Designing a nanobody against a Pseudomonas phage tail assembly chaperone

The site on this phage tail assembly chaperone poses a problem of mixed chemistry. Its loops and strands present backbone groups and acidic side chains close to nonpolar ones. A binder must cover the nonpolar surface while replacing the hydrogen bonds that polar groups lose when water is displaced. All structures and outcomes here are computed rather than measured, so the binding effects may be mistaken.

Target sequence: MTVKYAVFGEDGVLKSRLVKGIHEIPEAAMEVSESLWLRMTQETDGVWRLLADGTVEKTPLPPVATEVVIEAERAWRDGQMHLTQWLVDRHRDEQESTAMTLTPSEFAELQAFRQALRSWPQMPGFPHAQTRPAPPPWLFQQVE

Starting nanobody: EVQLVESGGGLVQAGGSLRLSCVASGISIRNHNMAWYRQPPGNERDWVATILNKRETYADSVKGRFTVSRDNAKNTLYLQMNSLEPEDTATYYCWDNLHNIWGQGTLVTVSS

Structure prediction before any mutation:
Amino acid sequence: MTVKYAVFGEDGVLKSRLVKGIHEIPEAAMEVSESLWLRMTQETDGVWRLLADGTVEKTPLPPVATEVVIEAERAWRDGQMHLTQWLVDRHRDEQESTAMTLTPSEFAELQAFRQALRSWPQMPGFPHAQTRPAPPPWLFQQVE
Amino acid sequence: EVQLVESGGGLVQAGGSLRLSCVASGISIRNHNMAWYRQPPGNERDWVATILNKRETYADSVKGRFTVSRDNAKNTLYLQMNSLEPEDTATYYCWDNLHNIWGQGTLVTVSS
């Protein structure tokens, strides 16, 4: 077994893992046991930290930043608008003929859903995904 | 055999100073994360200070009064304790993270 090292940043967060004879070992490197080195290599479900009291522990991954959640929910809304645009376009085109696929009631529900999507970033539940505007039940049968 | 041996403990008056030493044998302490802990009479072991090369961290209760240091050439860890208070009375232990080993301890008694 070769000697194993870890380098932690100023914040205590693991930056790199090193092996004597393969990597250059900086002065700041901490020698670690083979078992700890392997855990730090294999276990990626947390953030490895050197604590003030000298212990090394795996801490939970940080929560996603609020701005990232907001951006993701806007992207979802935009995607729903794009996915439903063809239904609006088809309904418009069908008005030039007698073959209507959506009933007037269904088209009104579609437009109400799309209006809810446009307004969603200003709604009280935004950006919580569980409070997203609900599509009309029949919409799933059209989108497939 | 890997061993840590503390020394330098004793009786000291409040406001006084003391320097503890921890000599490592059977290993080099270069690149080891090492620490001082203390166990007050009748209490659990409490963290005091940690050193990894130039990185030093201290418990709030000792910050500004205690200084941890190391001399790799002498394979020795030090704890300089200044402005000692009666609540600093404890058995002081040296700890090596890599081997998870402790010294035998050295008793520090601070009298009023």
């Amino acid at each position: 077994m070769t000697v194993k090292y870890a380098v932690f940043g100023e914040d205590g967060v693991l930056k790199s893992r090193l092996v004597k004879g393969i990597h250059e070992i900086p002065e700041a490197a901490m020698e670690v046991s083979e078992s700890l080195w392997l855990r730090m290599t294999q276990e990626t479900d947390g953030v490895w930290r050197l604590l003030a009291d000298g212990t090394v522990e795996k801490t939970p991954l940080p929560p996603v930043a609020t701005e990232v959640v907001i951006e993701a929910e806007r992207a979802w809304r935009d995607g729903q608008m794009h996915l439903t645009q063809w239904l609006v376009d088809r309904h418009r085109d069908e008005q030039e003929s007698t073959a209507m696929t959506l009933t007037p009631s269904e088209f009104a529900e579609l437009q109400a859903f799309r209006q809810a999507l446009r307004s969603w970033p200003q709604m009280p539940g935004f950006p919580h995904a569980q409070t997203r505007p609900a599509p009309p039940p029949w919409l799933f049968q059209q989108v497939e | 055999e890997v061993q840590l041996v503390e020394s330098g403990g004793g009786l000291v008056q409040a406001g006084g100073s003391l320097r503890l030493s921890c000599v490592a044998s059977g290993i080099s302490i270069r690149n080891h994360n090492m620490a001082w802990y203390r166990q007050p009479p009748g209490n659990e072991r409490d963290w005091v200070a940690t050193i990894l090369n130039k990185r030093e961290t201290y418990a709030d209760s000792v910050k500004g009064r205690f200084t941890v240091s190391r001399d790799n050439a002498k394979n020795t860890l030090y704890l300089q304790m200044n402005s000692l208070e009666p609540e600093d009375t404890a058995t002081y232990y040296c700890w090596d993270n890599l081997h998870n080993i402790w010294g035998q301890g050295t008793l520090v008694t601070v009298s009023s």

Residues are numbered sequentially along each chain, not by an antibody convention. The nanobody meets the target with all three CDR loops and with framework residues Tyr37 and Trp47. Each candidate carries substitutions in the best design so far, called the parent, and is compared with it.

1. R55I, in CDR2, is expected to reduce affinity. The binder's Arg55 donates hydrogen bonds to the backbone of target Phe8 and Gly9 and lies against target Leu50. Isoleucine, shorter and without a side-chain donor, keeps no lasting contact. The starting design remains the parent.

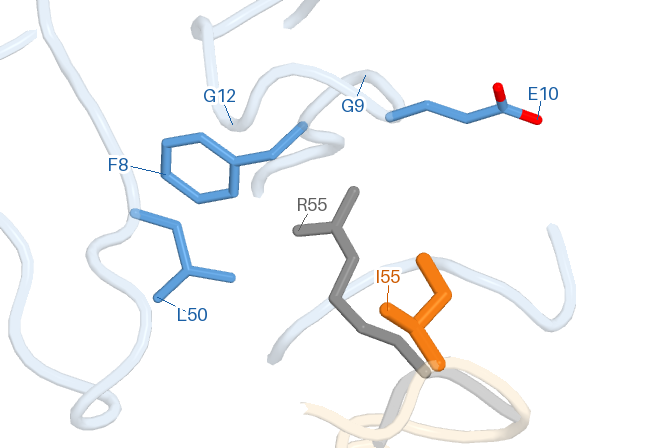
R55I near target Phe8, Gly9 and Leu50, with the old side chain gray, the new one orange and target residues blue. The close-ups each come from a single predicted structure, whose polar contacts are dashed; the text goes by what most predictions agree on, which may be fewer bonds.

2. With T50H, N53L and R55F together in CDR2, predicted binding is greatly reduced, and no reliable docking emerges. All three original residues hydrogen-bond to target backbone: Thr50 to target Ala52 and Asp53, Asn53 to target Glu27 and Ala29, and Arg55 as before. Disturbing these anchors at once may explain the loss, but their shares cannot be separated.

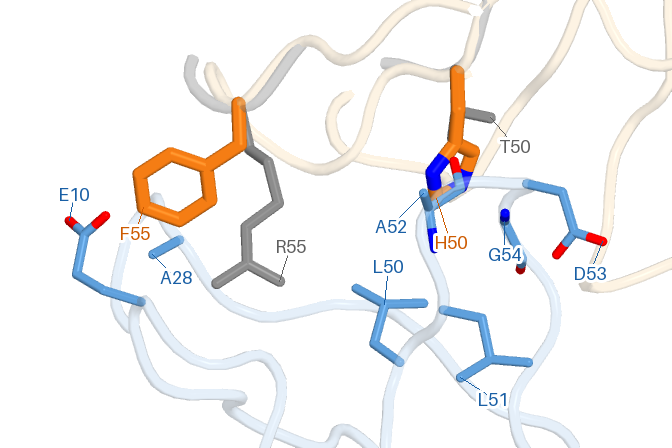
R55F and T50H, laid onto the parent's pose, near target Leu50, Ala52, Asp53 and Gly54.

3. R55L lowers predicted affinity. Like isoleucine, leucine finds no stable partner, even though target Leu50 is near. The agreement suggests that this position needs arginine's reach and hydrogen bonding more than a hydrocarbon surface.

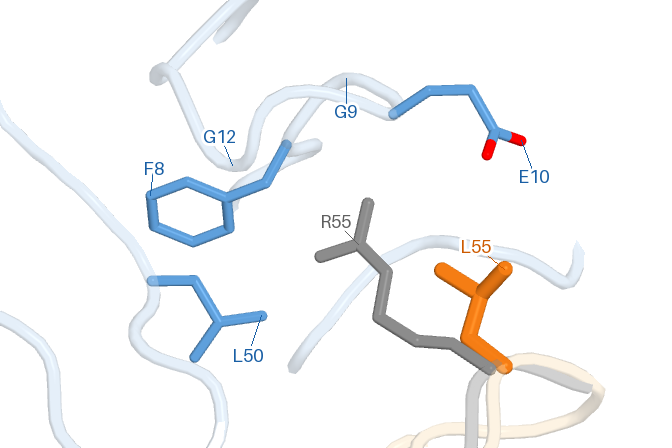
R55L near target Phe8, Gly9 and Leu50.

4. N31R, L52N and N97Q, one in each CDR, are together expected to reduce affinity. In the binder, Arg31 gains a salt bridge to target Glu27 and a hydrogen bond to the backbone of target Pro26. Asn52 contacts target Met30 and Leu50, but puts an amide against nonpolar side chains. Gln97 loses asparagine's hydrogen bond to target Gly54 and only grazes the surface. Either of these two changes could outweigh the new bonds.

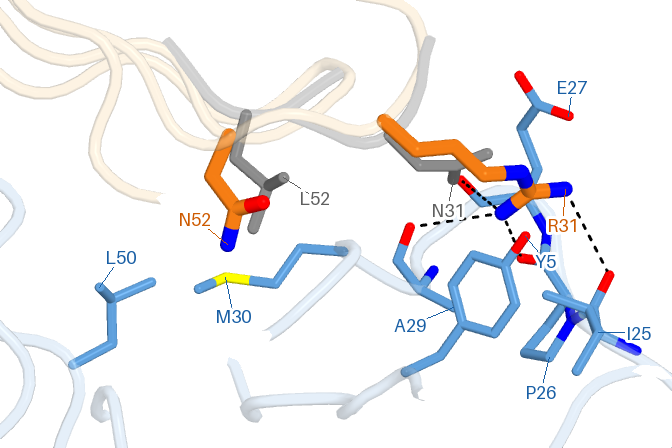
N31R and L52N near target Tyr5, Pro26, Glu27, Met30 and Leu50.

5. N33L, in CDR1, improves predicted binding. The binder's Asn33 touches target Met30 and hydrogen-bonds to the backbone of target Gly54. Leucine gives up that bond but rests against target Met30, Leu50 and Gly54, while binder Thr50 loses its Gly54 contact. Covering this nonpolar patch appears to be worth more than the hydrogen bond. This candidate becomes the parent.

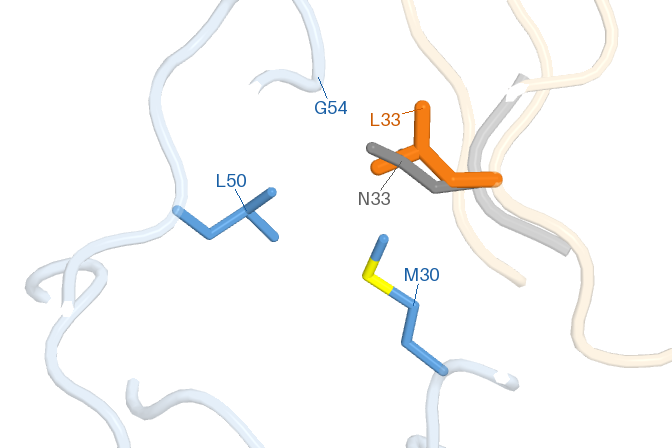
N33L beside target Met30, Leu50 and Gly54.

6. The CDR2 combination L52F, N53F and K54R is expected to reduce affinity sharply, and the model cannot place it with confidence. In the parent, Leu52 covers target Met30, Asn53 bonds to the backbone of target Glu27 and Ala29, and Lys54 merely brushes target Glu27. Two adjacent rings may crowd the loop, and Phe53 cannot make asparagine's bonds.

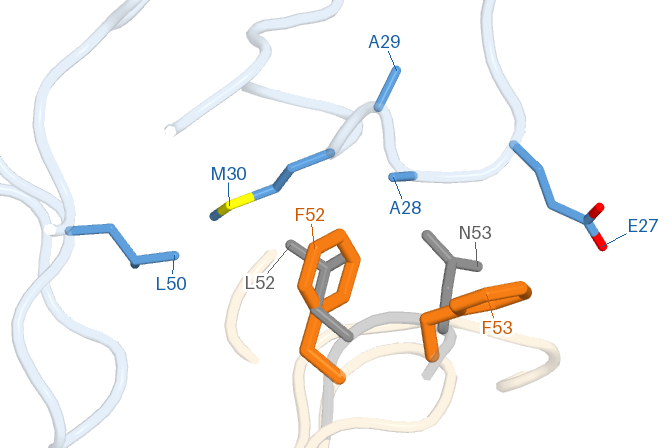
L52F and N53F near target Glu27, Ala28, Ala29 and Met30.

7. For L33I, predicted binding is reduced. Isoleucine touches the same target residues as leucine, Met30, Leu50 and Gly54, and binder Thr50 even gains a hydrogen bond and contact with target Asp53. The contacts do not explain the result; branching closer to the backbone may fit less well. Leu33 stays.

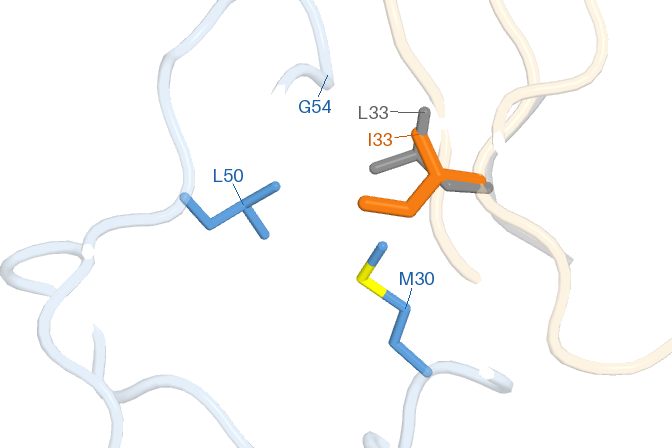
L33I beside target Met30, Leu50 and Gly54.

8. Combining N31R, L52F and N53T lowers expected affinity. The binder's Arg31 bonds to the backbone of target Ile25, Pro26 and Ala29, this time without a salt bridge, and its Phe52 spreads over target Ala28, Ala29 and Met30. Thr53, however, loses both of asparagine's hydrogen bonds and scarcely reaches target Glu27. That is a plausible cost, though it is not tested alone.

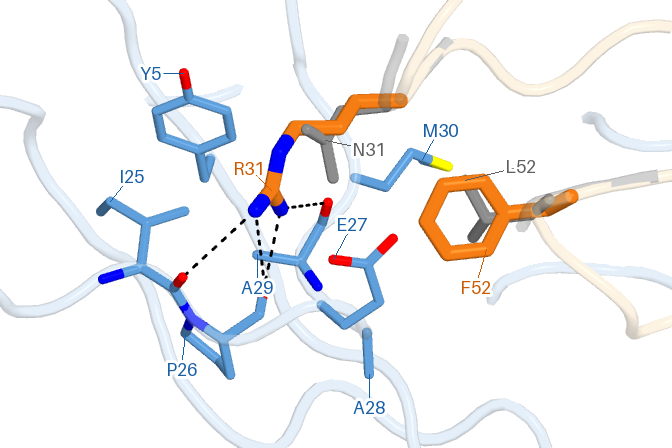
N31R and L52F near target Tyr5, Ile25, Pro26, Ala29 and Met30.

9. N97R, in CDR3, is expected to enhance affinity. Arginine preserves asparagine's hydrogen bond to the backbone of target Gly54 and adds contact with target Val56. Its long chain probably lets it supply nonpolar surface and a donor at once. Arg97 joins Leu33 in the new parent.

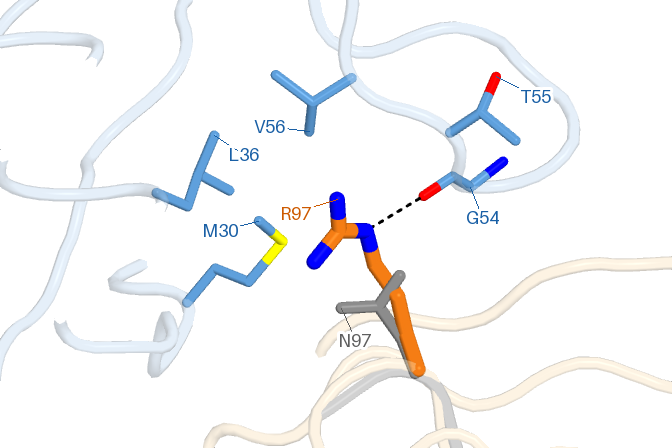
N97R near target Gly54, Thr55 and Val56.

10. With S28T and N31R in CDR1 and T57W in CDR2, predicted binding is improved. Binder position 28 makes no lasting contact before or after. Arg31 keeps the contact with target Tyr5 and the main-chain bond to target Glu31, adds contact with target Ile25 and Ala29, and forms a salt bridge with target Glu27. Its other hydrogen bonds move from target Glu27 and Ala29 to Ile25 and Pro26. Trp57 lies against target Ala52 but lacks threonine's hydrogen bond there. No substitution can be credited alone, and all three pass into the new parent.

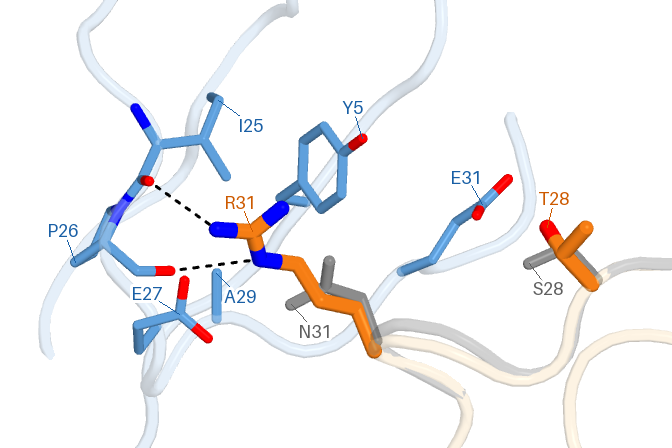
N31R and S28T, with target Tyr5, Ile25, Pro26, Glu27 and Glu31.

11. L98K, in CDR3, is expected to reduce affinity. The binder's Leu98 lies along target Glu31, Val32 and Ser33. Lysine loses the serine contact but forms a salt bridge with target Glu31, to which binder His32 also gains a hydrogen bond. These polar gains may not repay the cost of shedding water and losing leucine's fit.

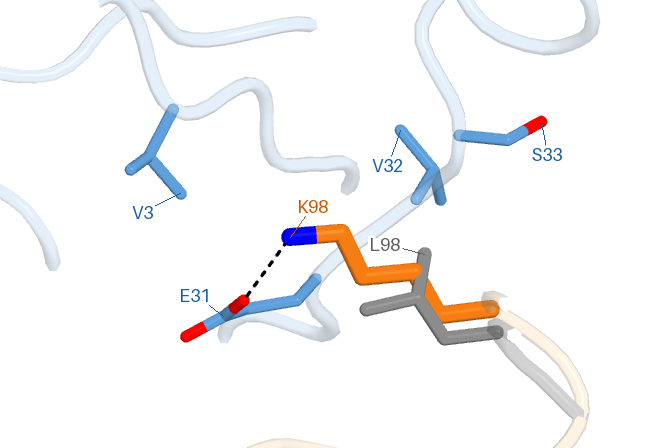
L98K beside target Glu31, Val32 and Ser33.

12. T50S, R55V and R97P together cause a large fall in predicted affinity, leaving the complex without a dependable arrangement. The parent residues bond to target backbone at Ala52, at Phe8 and Gly9, and at Gly54, respectively. Serine keeps a hydroxyl, but valine and proline cannot replace arginine's donors, and proline may also distort CDR3.

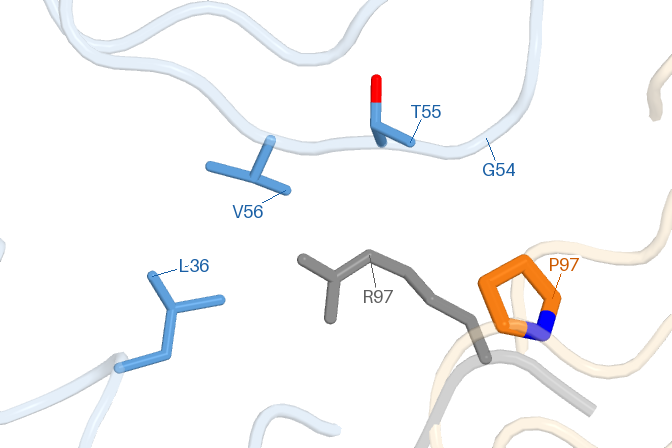
R97P near target Gly54, Thr55 and Val56.

13. T50E alone greatly reduces predicted binding, and again the docking is uncertain. The binder's Thr50 hydrogen-bonds to the backbone of target Ala52. Glutamate is longer, normally cannot donate such a bond, and would bring negative charge near target Asp53. Any of these could matter.

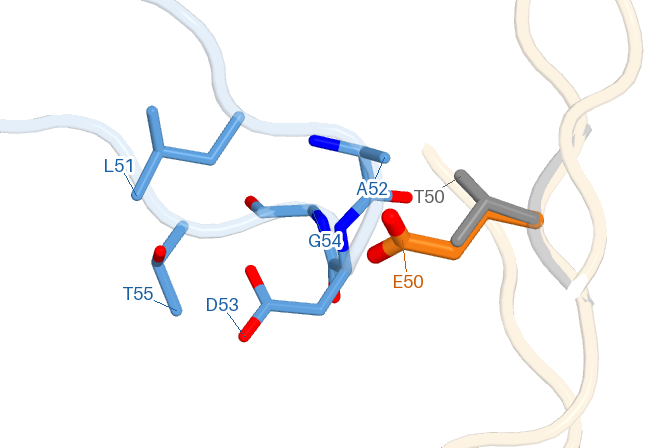
T50E, laid onto the parent's pose, near target Ala52, Asp53 and Gly54.

14. When L33V, L52F and L98K are combined, expected affinity drops steeply. In the binder, Val33 retains leucine's partners, Phe52 adds target Ala28 and Ala29, and Lys98 again trades target Ser33 for a salt bridge to target Glu31. Binder Arg31 shifts from target Ile25 toward Ala29 and Glu31, and binder Asn53 loses its bonds to target Glu27 and Ala29. The new ring may displace Asn53, but lysine is already predicted to be costly by itself.

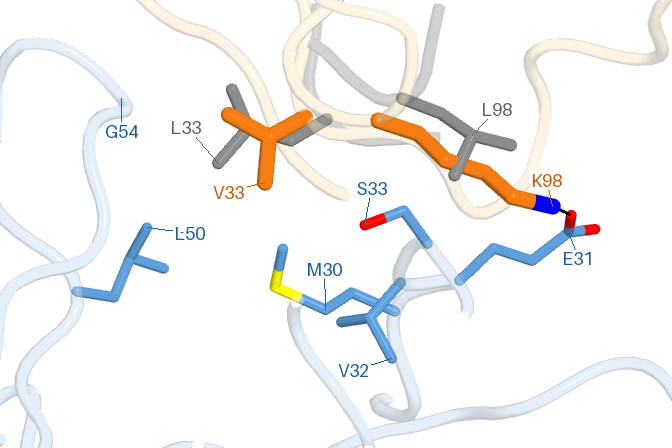
L98K and L33V near target Met30, Glu31, Val32, Ser33 and Leu50.

15. W57F is expected to reduce affinity greatly. Both rings contact target Ala52, so the contacts leave the size of the effect unexplained. Tryptophan's broader ring may cover the loop better. The comparison favors it over phenylalanine, without settling its merit against the original threonine.

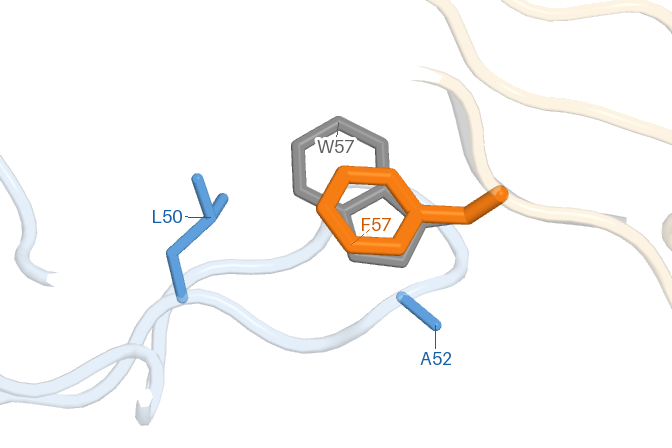
W57F near target Leu50 and Ala52.

16. For L52S, predicted binding is much reduced. The binder's Leu52 rests on target Met30, whereas serine holds no persistent contact. Binder Arg31 also exchanges its contact with target Ile25 for a hydrogen bond to target Ala29. Leaving the methionine less covered is the likely cost.

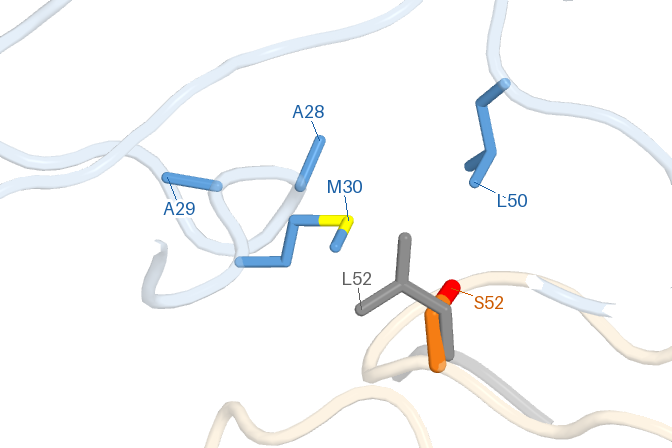
L52S near target Ala28, Ala29, Met30 and Leu50.

17. L33V, L52F and W57T together bring a large loss of predicted affinity. In the binder, Val33 keeps leucine's partners, Phe52 reaches target Ala28, Ala29, Met30 and Leu50, and Thr57 restores the hydrogen bond to target Ala52. Among other shifts, however, binder Asn53 loses its bond to target Ala29 and binder Arg97 its bond to target Gly54. Wider contact may come at the price of these anchors. The parent is retained.

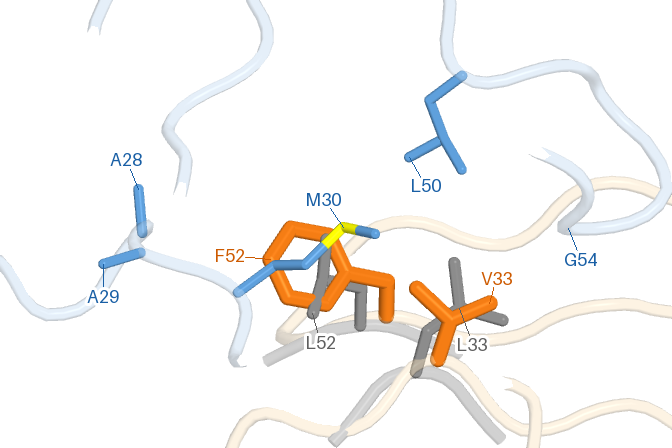
L52F and L33V near target Ala28, Ala29, Met30, Leu50 and Gly54.

18. R97K leaves predicted binding essentially unchanged. Lysine keeps the hydrogen bond to target Gly54 and the contact with target Val56, and adds contact with target Met30 and Gly54. Either long, basic side chain seems to serve, and the parent keeps arginine.

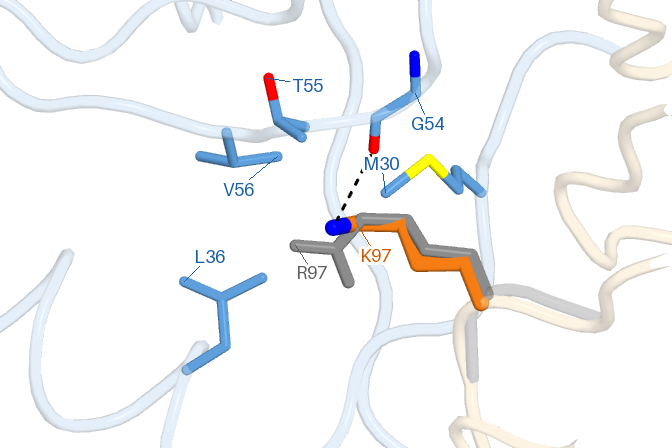
R97K near target Met30, Gly54 and Val56.

The best design is candidate 10, which carries S28T, N31R, N33L, T57W and N97R. Its predicted binding is much stronger than that of the starting nanobody, and its interface is modelled with confidence.

Final sequence: EVQLVESGGGLVQAGGSLRLSCVASGITIRRHLMAWYRQPPGNERDWVATILNKREWYADSVKGRFTVSRDNAKNTLYLQMNSLEPEDTATYYCWDRLHNIWGQGTLVTVSS

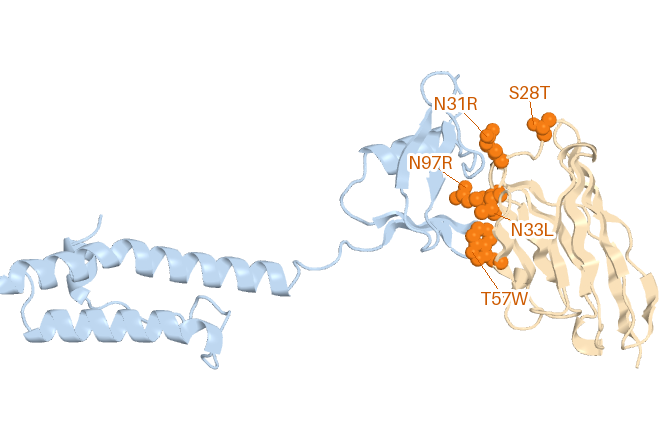
The whole final complex, with the target pale blue, the binder pale orange and side chains that differ from the start as orange spheres.

For this target, the predictions favor a nonpolar center surrounded by hydrogen bonds to backbone. At the center, binder Leu33 and Leu52 cover target Met30, with Leu33 extending to target Leu50 and Gly54. Around them, the favored donors are Arg55 for target Phe8 and Gly9, the compact Thr50 for target Ala52, and arginine or lysine at binder position 97 for target Gly54, long enough to reach target Val56. Binder Asn53 bonds along target Glu27 to Ala29, and binder Arg30 and Arg31 pair with target Glu27, although none of these three is tested alone. Tryptophan is preferred to phenylalanine at binder position 57, and leucine to lysine at 98. Binder Tyr37, Trp47 and Trp95 meet the target loop from Ala52 to Gly54 and are never varied.

The predictions argue against aliphatic replacements for binder Arg55, an acid at position 50, isoleucine at 33 and serine at 52. Phenylalanine at 52 appears only in combinations with reduced predicted binding. An added salt bridge or wider contact does not by itself raise expected affinity here, so each substitution is best judged together with the fit and hydrogen bonds it displaces.